Designing a minibinder against a bacterial heme NO-binding domain

The site on this bacterial heme NO-binding domain-containing protein poses a problem of mixed chemistry. Its helices expose aliphatic and aromatic side chains right beside lysines and arginines, so a binder has to cover a greasy surface while leaving the neighbouring charges paired or in water. All structures and outcomes here are computed predictions rather than measurements, and real binding may differ.

Target sequence: MKTQALHIKGTAVLDTMEAIKARAGKEELERIFAHLDEQTREILQPPISPSSWYSCAAFARFLEADIRETAGGNAEELIKRAEIVIAKQLTGIYKIFVKLGSPEFVIRRIAAVHSTYFDGVQIIPEMEGPHSARIQYVGFSREHRIMGFVILGFFKKALEISGAKKVDVHFTVPTEAGEKFCELALLWE

Starting binder: NPMKKLFADMSKDELIEFRANMKANPHKLDKEEYRLYRRMLREVRKQLRERFGYEPPYTEDDED

In silico complex, binder last:
């Protein structure tokens, strides 16, 4: 048995649900809910409180249901969807923060902000050179695998907004062979 | 105050580095963003002074 449940902040859950409604309408969100197992549906049934904590495993199952129903099971679609969501959500002082930061600075600060959205996950960014980074999300396991695609999209778009070119994001540890998807590789120009 | 919170978690070296990046790249901002940028510069200088006793060199961008 896994040693502890991981949690995600209600803000992130709400933002995801609102993005689905904006992309595809509330009927599509309702259809995704209809395909959840009973426990996941109960955990994630609205209203979602922004200040509360929700099961990461339930949220991962929600994302899997979304992808099954709307993208033929192609989890890589979550990368593109996350890019769109983050581009819309970066406003005001946060957008300026990203636009004016160096890639290294932006990566370290975003990792720090992400640590406030997850409970039970240690986020460790490491620069490997002026145009390369790795980020570990220690605590995620196979059942959280799909969330990694959302995180890849977030960093890809944030780096692009900061001015990085030809941004490439991918998992460095195979989720099947490495037991966890917990390490991301970021490359840019 | 979200601006205060944004910078409160940053170390002295991080604030110094970010201030330098901000001042080197104002041309990336539109008019509305530039107004917020000036407020951010003031907050960064305030936190450097109050938390670390550090006064960065003054420039015209620090005035308003």
């Amino acid at each position: 048995m896994k040693t502890q449940a991981l949690h995600i902040k209600g803000t992130a859950v709400l933002d995801t649900m609102e993005a689905i409604k904006a992309r595809a309408g509330k009927e599509e969100l309702e259809r995704i809910f209809a395909h959840l197992d009973e426990q996941t549906r109960e955990i994630l049934q609205p209203p979602i409180s922004p200040s509360s904590w929700y099961s990461c495993a339930a949220f991962a199952r929600f994302l899997e249901a979304d992808i099954r129903e709307t993208a033929g099971g192609n989890a890589e679609e979550l990368i593109k969807r996350a890019e769109i969501v983050i581009a819309k959500q970066l406003t005001g002082i946060y957008k300026i923060f990203v636009k004016l930061g160096s890639p290294e600075f932006v990566i370290r600060r975003i990792a720090a902000v992400h640590s406030t959205y997850f409970d039970g996950v240690q986020i460790i960014p490491e620069m490997e050179g002026p145009h390369s980074a790795r980020i570990q999300y220690v605590g995620f396991s196979r059942e959280h695998r799909i969330m990694g695609f959302v995180i890849l999209g977030f960093f890809k778009k944030a780096l692009e907004i900061s001015g990085a070119k030809k941004v490439d994001v991918h998992f460095t540890v195979p989720t099947e062979a490495g037991e966890k998807f917990c390490e991301l590789a970021l490359l840019w120009e | 105050n979200p601006m205060k919170k944004l910078f409160a978690d940053m170390s002295k070296d991080e604030l110094i580095e970010f201030r330098a990046n901000m001042k080197a790249n104002p041309h990336k901002l539109d008019k509305e963003e530039y107004r917020l940028y000036r407020r951010m510069l003031r907050e960064v200088r305030k936190q450097l002074r109050e938390r670390f006793g550090y006064e960065p060199p003054y420039t015209e961008d620090d005035e308003d």

The binder has 64 residues, and below, every number up to 64 is the binder's and every higher one the target's. Its three helices gather around the target's Ile93, Ile96, Phe97, Leu100 and Phe105, with glutamates reaching Lys95, Lys99 and Arg109. Each design is made from the current lead, initially this starting binder.

Met40→Gln changes a third-helix residue that rests on the target's Ile93, Ile96 and Phe97. One would expect this variant to bind more weakly than the current lead. It has no reliably predicted pose, but a polar amide probably pays for shedding water among such nonpolar neighbours.

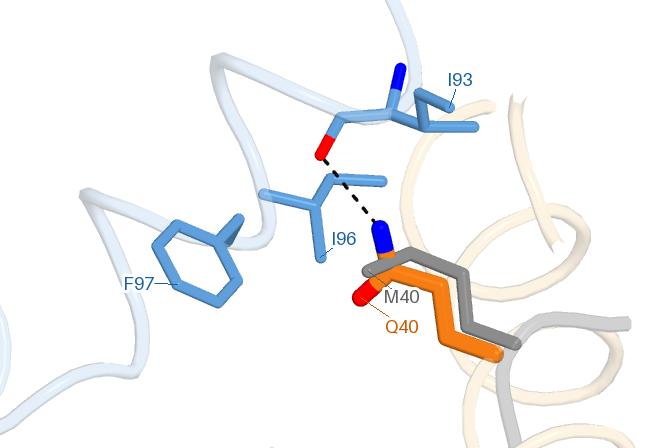
Met40→Gln, with the old side chain gray, the new one orange, and target residues Ile93, Ile96 and Phe97 blue. Here and below, any dashes link polar atoms that lie close in one sampled model; some don't hold up in repeat predictions, and the text doesn't count them.

Met10→Trp enlarges a loop residue lying against Phe97 and Phe105. It yields a binder predicted to grip less firmly. The indole keeps both partners and reaches Arg109, which also pairs with Asp9, but Leu6 loses Phe97. The bulk may disturb packing that matters more than the added contacts.

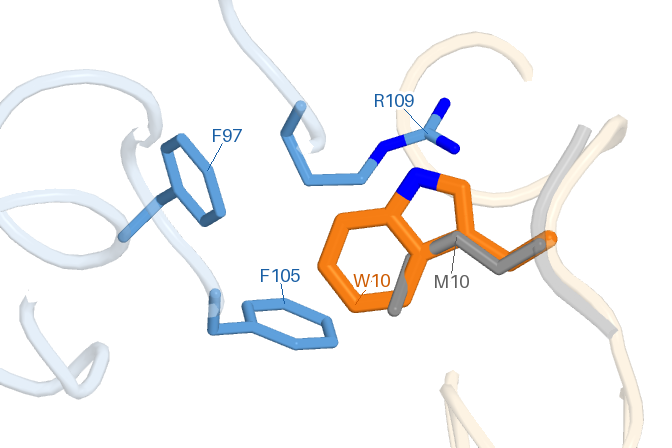
Met10→Trp beside target Phe97, Phe105 and Arg109.

Glu33→Gln neutralizes a side chain that touches Ile96 and forms salt bridges with Lys95 and Lys99. Neither this design nor the current lead is predicted to be the better binder, so the lead stays. Glutamine keeps Ile96 and hydrogen-bonds to Lys99, suggesting that the charge itself is dispensable.

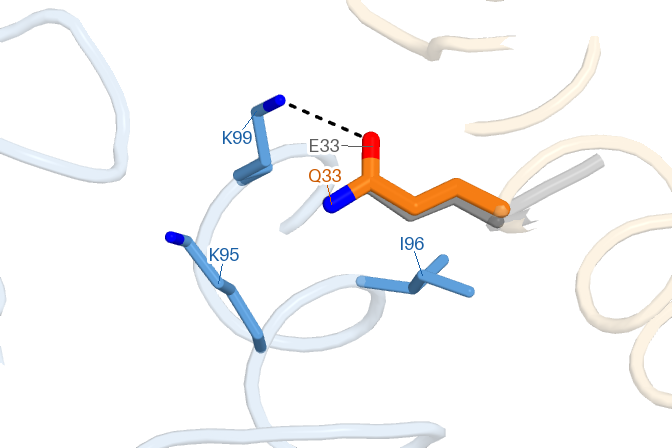
Glu33→Gln with target Lys95, Ile96 and Lys99.

Phe7→Gln removes a first-helix ring that meets Phe97. The substitution is classed as reducing predicted affinity. Glutamine still touches Phe97, but the helix's contacts shift, with Met3 and Leu6 both leaving Ile93. The ring probably helps seat this helix.

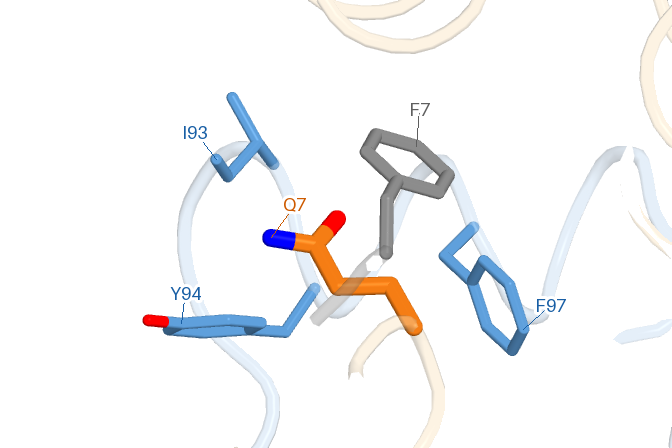
Phe7→Gln near target Ile93, Tyr94 and Phe97, with the old binder laid onto the new pose.

Phe18→Tyr adds a hydroxyl to a second-helix ring lodged among Phe97, Gly101 and Phe105. In predicted binding this is an improvement, and the design becomes the current lead. Tyrosine keeps those contacts, adds Leu100 and hydrogen-bonds to the Phe97 backbone. Elsewhere Asn21 bonds to the Leu100 backbone and Asp9 pairs with Arg109. The hydroxyl seems to add a polar anchor at no cost in packing.

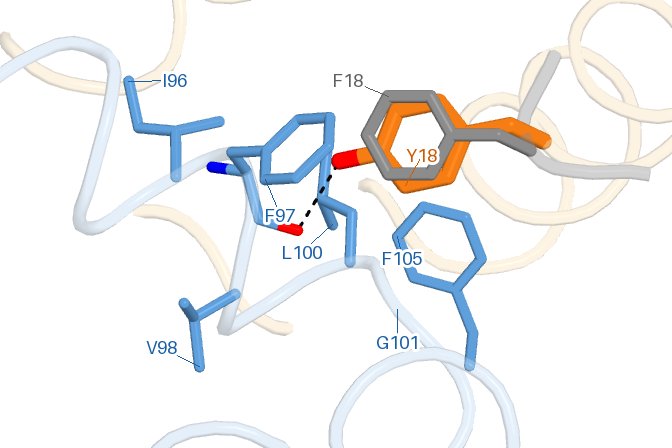
Phe18→Tyr among target Phe97, Leu100, Gly101 and Phe105.

Leu29→Phe alters a loop residue touching Ile96 and Leu100. Incorporating it is expected to reduce affinity sharply. The ring keeps both partners, but neighbouring Lys28 loses its hydrogen bonds to the backbone of Lys99 and Ser162, perhaps because the larger residue nudges it out of place.

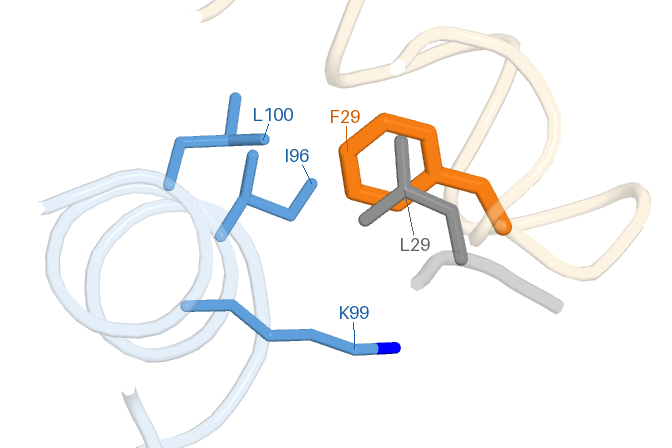
Leu29→Phe beside target Ile96, Lys99 and Leu100.

Leu6→Ile moves the branch point of a first-helix side chain contacting Ile93, Tyr94 and Phe97. One would expect about equally tight binding, and the current lead is kept. Isoleucine meets the same residues, as befits its similar size and hydrophobicity.

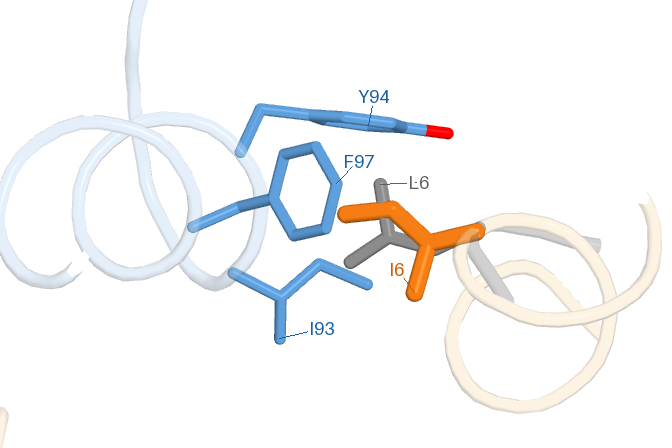
Leu6→Ile against target Ile93, Tyr94 and Phe97.

Tyr37→Phe takes the hydroxyl off a third-helix ring that leans on Leu100. The resulting binder is predicted to grip about as firmly, and is not carried forward. The Leu100 contact survives, so the ring appears to be the useful part.

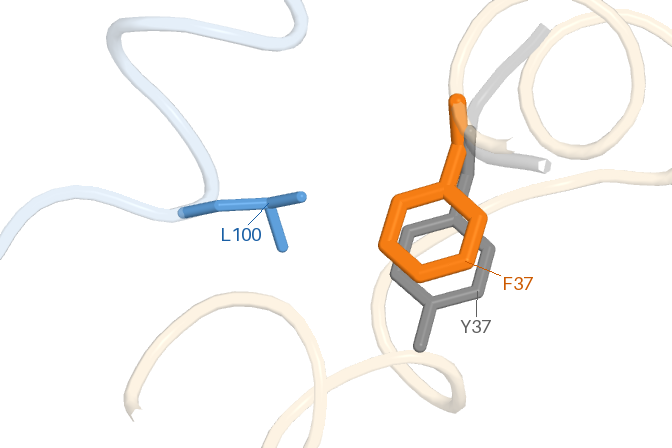
Tyr37→Phe next to target Leu100.

Leu6→Tyr puts an aromatic ring where leucine meets Ile93, Tyr94 and Phe97. Of the two designs, the current lead is by far the better predicted binder. Tyrosine retains Tyr94 and Phe97 but loses Ile93. Given that isoleucine is tolerated, this spot seems shaped for a medium aliphatic group.

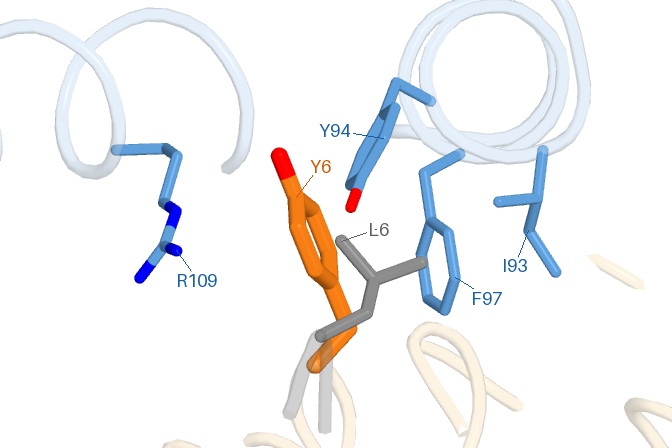
Leu6→Tyr with target Ile93, Tyr94, Phe97 and Arg109.

Met10→Leu + Glu33→Gln + Leu41→Lys changes the loop contact with Phe97 and Phe105, the glutamate at Ile96 and Lys99, and a third-helix residue with no consistent target contact. The combination is classed as enhancing predicted affinity and becomes the current lead. Leu10 adds Arg109 to methionine's partners, Gln33 hydrogen-bonds to Lys99, and Lys41 stays off the interface. Glu17 now touches Phe105 and pairs with Arg108, although some polar links, including Asp9 to Arg109, disappear. Glu33→Gln was neutral alone, which hints at the other substitutions, but none can be credited individually.

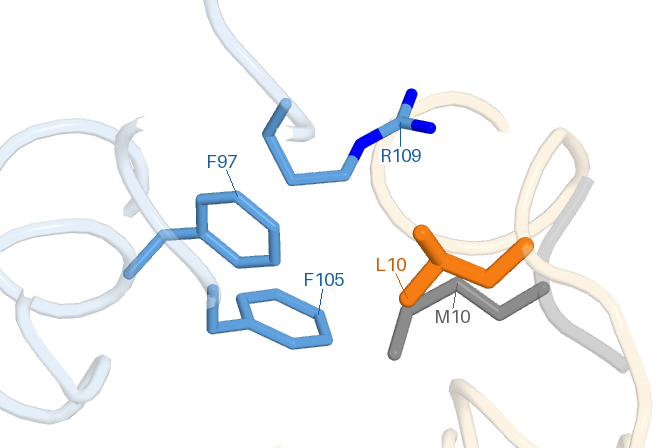
Met10→Leu beside target Phe97, Phe105 and Arg109.

Pro2→Ala + Glu14→Asp + Met22→His replaces a proline grazing Ile93 and Tyr94, a glutamate that touches Phe105 and pairs with Arg109, and a methionine on Leu100. The prediction is a large setback, with no dependable pose. A shorter acid might miss Arg109, and histidine might suit Leu100 poorly, but these effects cannot be separated.

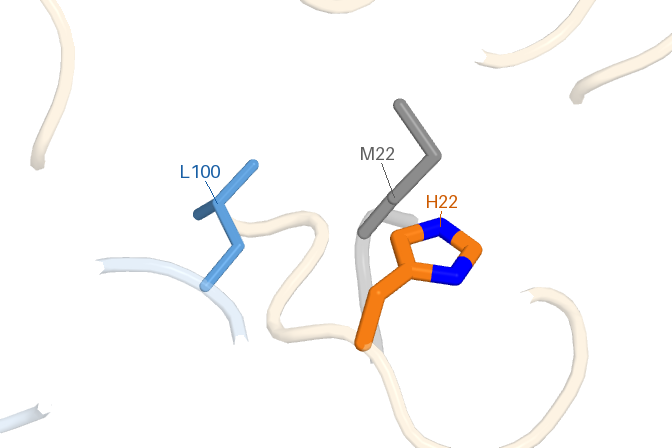
Met22→His next to target Leu100.

Asn21→Gln lengthens a second-helix amide that only brushes Leu100, Gly101 and Ser102. Incorporating it is expected to reduce affinity greatly. The binder adopts a different pose, with Gln21 against Lys99 and bonded to the Lys95 backbone. The contacts do not explain why one methylene causes such a shift.

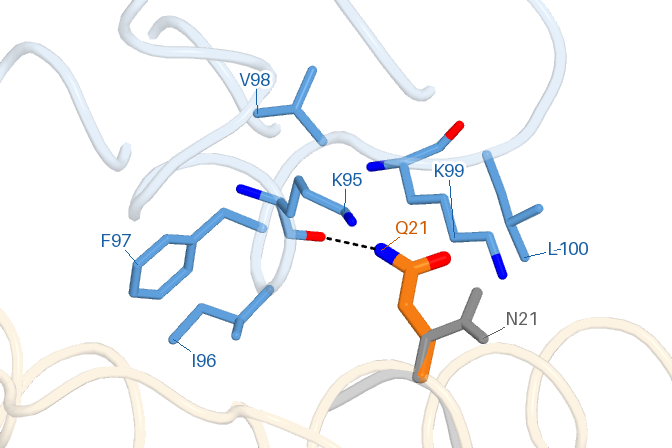
Asn21→Gln along target residues Lys95 to Leu100, with the old binder laid onto the new pose.

Phe7→Met + Tyr18→Glu + Gln33→Glu replaces two rings on Phe97 and restores the charge facing Lys99. One would expect much weaker binding than with the current lead. Met7 touches Tyr94 and Phe97, and Glu33 regains its salt bridge, but Glu18 lacks tyrosine's backbone hydrogen bonds and its Leu100 contact. A carboxylate between Phe97 and Phe105 is a plausible cause, though it is not tested alone.

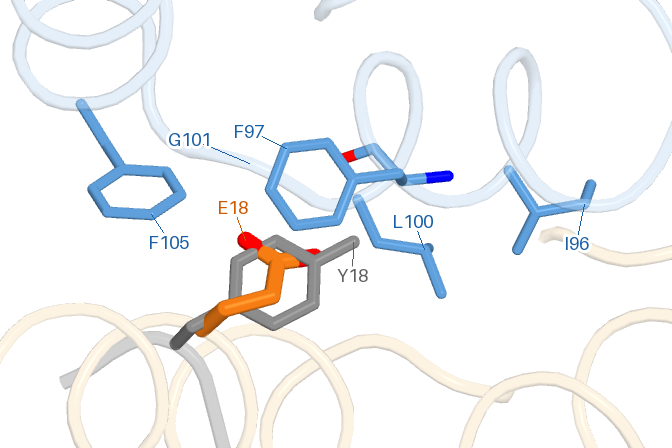
Tyr18→Glu among target Ile96, Phe97, Leu100 and Phe105.

Leu6→Val + Leu10→His + Lys28→Arg changes two leucines on Phe97 and the lysine that lies over Leu100 and bonds through its backbone to Lys99. This yields a binder predicted to grip far less firmly. No trustworthy pose emerges, so poorer hydrophobic cover of Phe97 is only one possible reason.

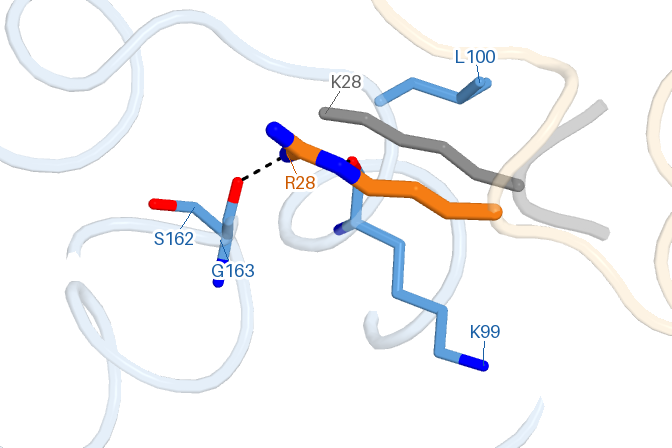
Lys28→Arg near target Lys99, Leu100, Ser162 and Gly163.

Asn21→Leu swaps the amide skimming Leu100, Gly101 and Ser102 for a hydrocarbon of similar shape. Here the better predicted binder is the variant, which becomes the current lead. Leu21 settles against Gly101, Ser102 and Phe105, and Lys28 regains its bond to the Lys99 backbone, while Leu10 gives up Phe105. A compact nonpolar group probably fills this edge better than either amide.

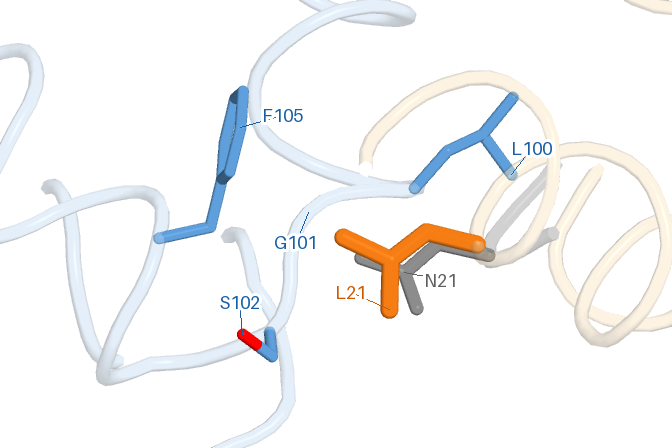
Asn21→Leu with target Leu100, Gly101, Ser102 and Phe105.

Leu6→Ala + Leu21→Phe + Leu36→Met replaces that new leucine, the one on Ile93, Tyr94 and Phe97, and a third-helix leucine on Gly92, Ile93 and Ile96. The set is classed as strongly reducing predicted affinity. Ala6 no longer reaches Phe97, Phe21 loses Gly101, Met36 loses Gly92, and the salt bridge from Glu14 to Arg109 breaks. All three remain nonpolar, so the trouble is probably fit, with no single substitution identifiable as the cause.

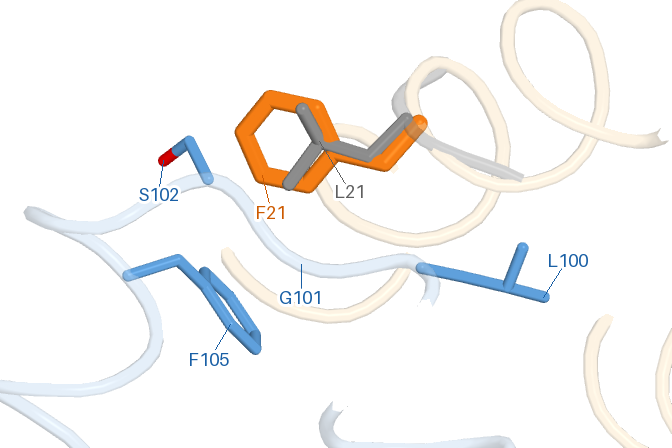
Leu21→Phe with target Leu100, Gly101, Ser102 and Phe105.

Tyr18→Leu removes the ring that contacts Phe97, Leu100 and Phe105 and the hydroxyl bonded to the Phe97 backbone. For predicted binding it is a major setback, and the binder cannot be placed with confidence. Leucine presumably lacks the reach of either aromatic residue, and its side chain cannot hydrogen-bond.

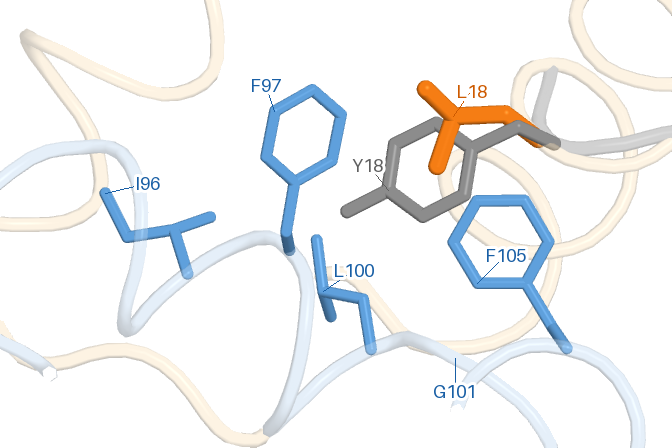
Tyr18→Leu among target Phe97, Leu100, Gly101 and Phe105.

Lys28→Tyr changes the residue at the end of the second helix that covers Leu100 and hydrogen-bonds to the backbone of Lys99 and Ser162. Incorporating it is expected to cut affinity severely. The pose is uncertain, but a rigid ring probably cannot copy a flexible chain whose amino group reaches backbone carbonyls.

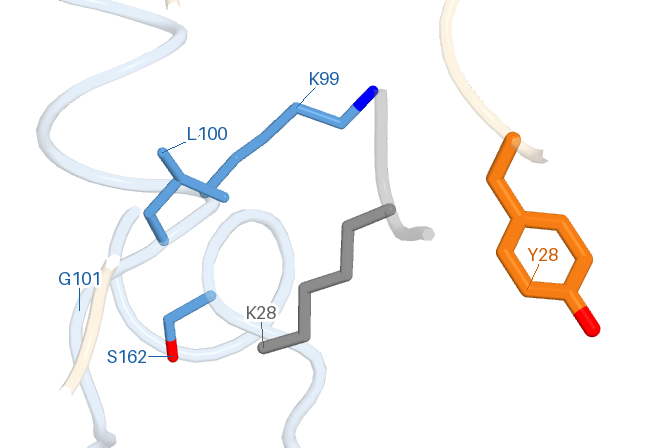
Lys28→Tyr near target Lys99, Leu100, Gly101 and Ser162, with the variant laid onto the earlier design's pose.

The best design overall carries Met10→Leu + Phe18→Tyr + Asn21→Leu + Glu33→Gln + Leu41→Lys. It is predicted to bind far better than the starting binder, through a confidently modelled interface.

Final binder: NPMKKLFADLSKDELIEYRALMKANPHKLDKEQYRLYRRMKREVRKQLRERFGYEPPYTEDDED

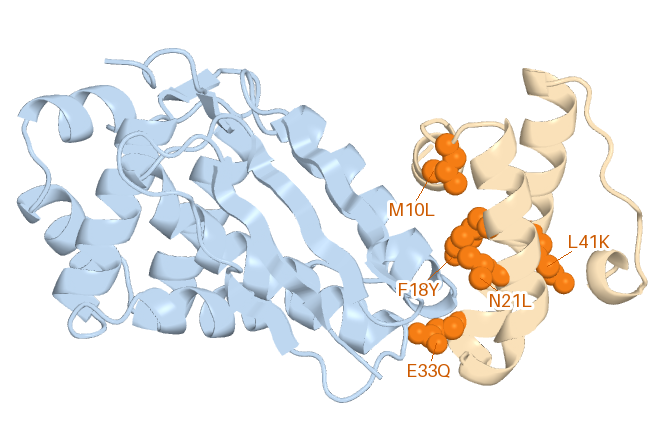
The final complex, with the target pale blue, the binder pale orange, and side chains that differ from the start as orange spheres.

The predictions favor a closely fitted hydrophobic surface over the target's Ile93, Ile96, Phe97, Leu100 and Phe105. On the binder, that means leucine or isoleucine at 6, leucines at 10, 21, 29 and 36, phenylalanine at 7, methionines at 22 and 40, and tyrosine or phenylalanine at 37. The preferences at 22 and 36, and for leucine at 10, rest only on combined substitutions.

They also favor two residues that both pack and hydrogen-bond to the target's backbone, Tyr18 and Lys28. At the rim, Glu14 and Glu17 pair with the target's Arg109 and Arg108, while position 33 accepts glutamate or glutamine. The predictions argue against polar replacements at 7 and 40, losing the ring at 18, a longer amide at 21, and bulky aromatics at 6, 10, 28 and 29, even where these appear to keep or add contacts.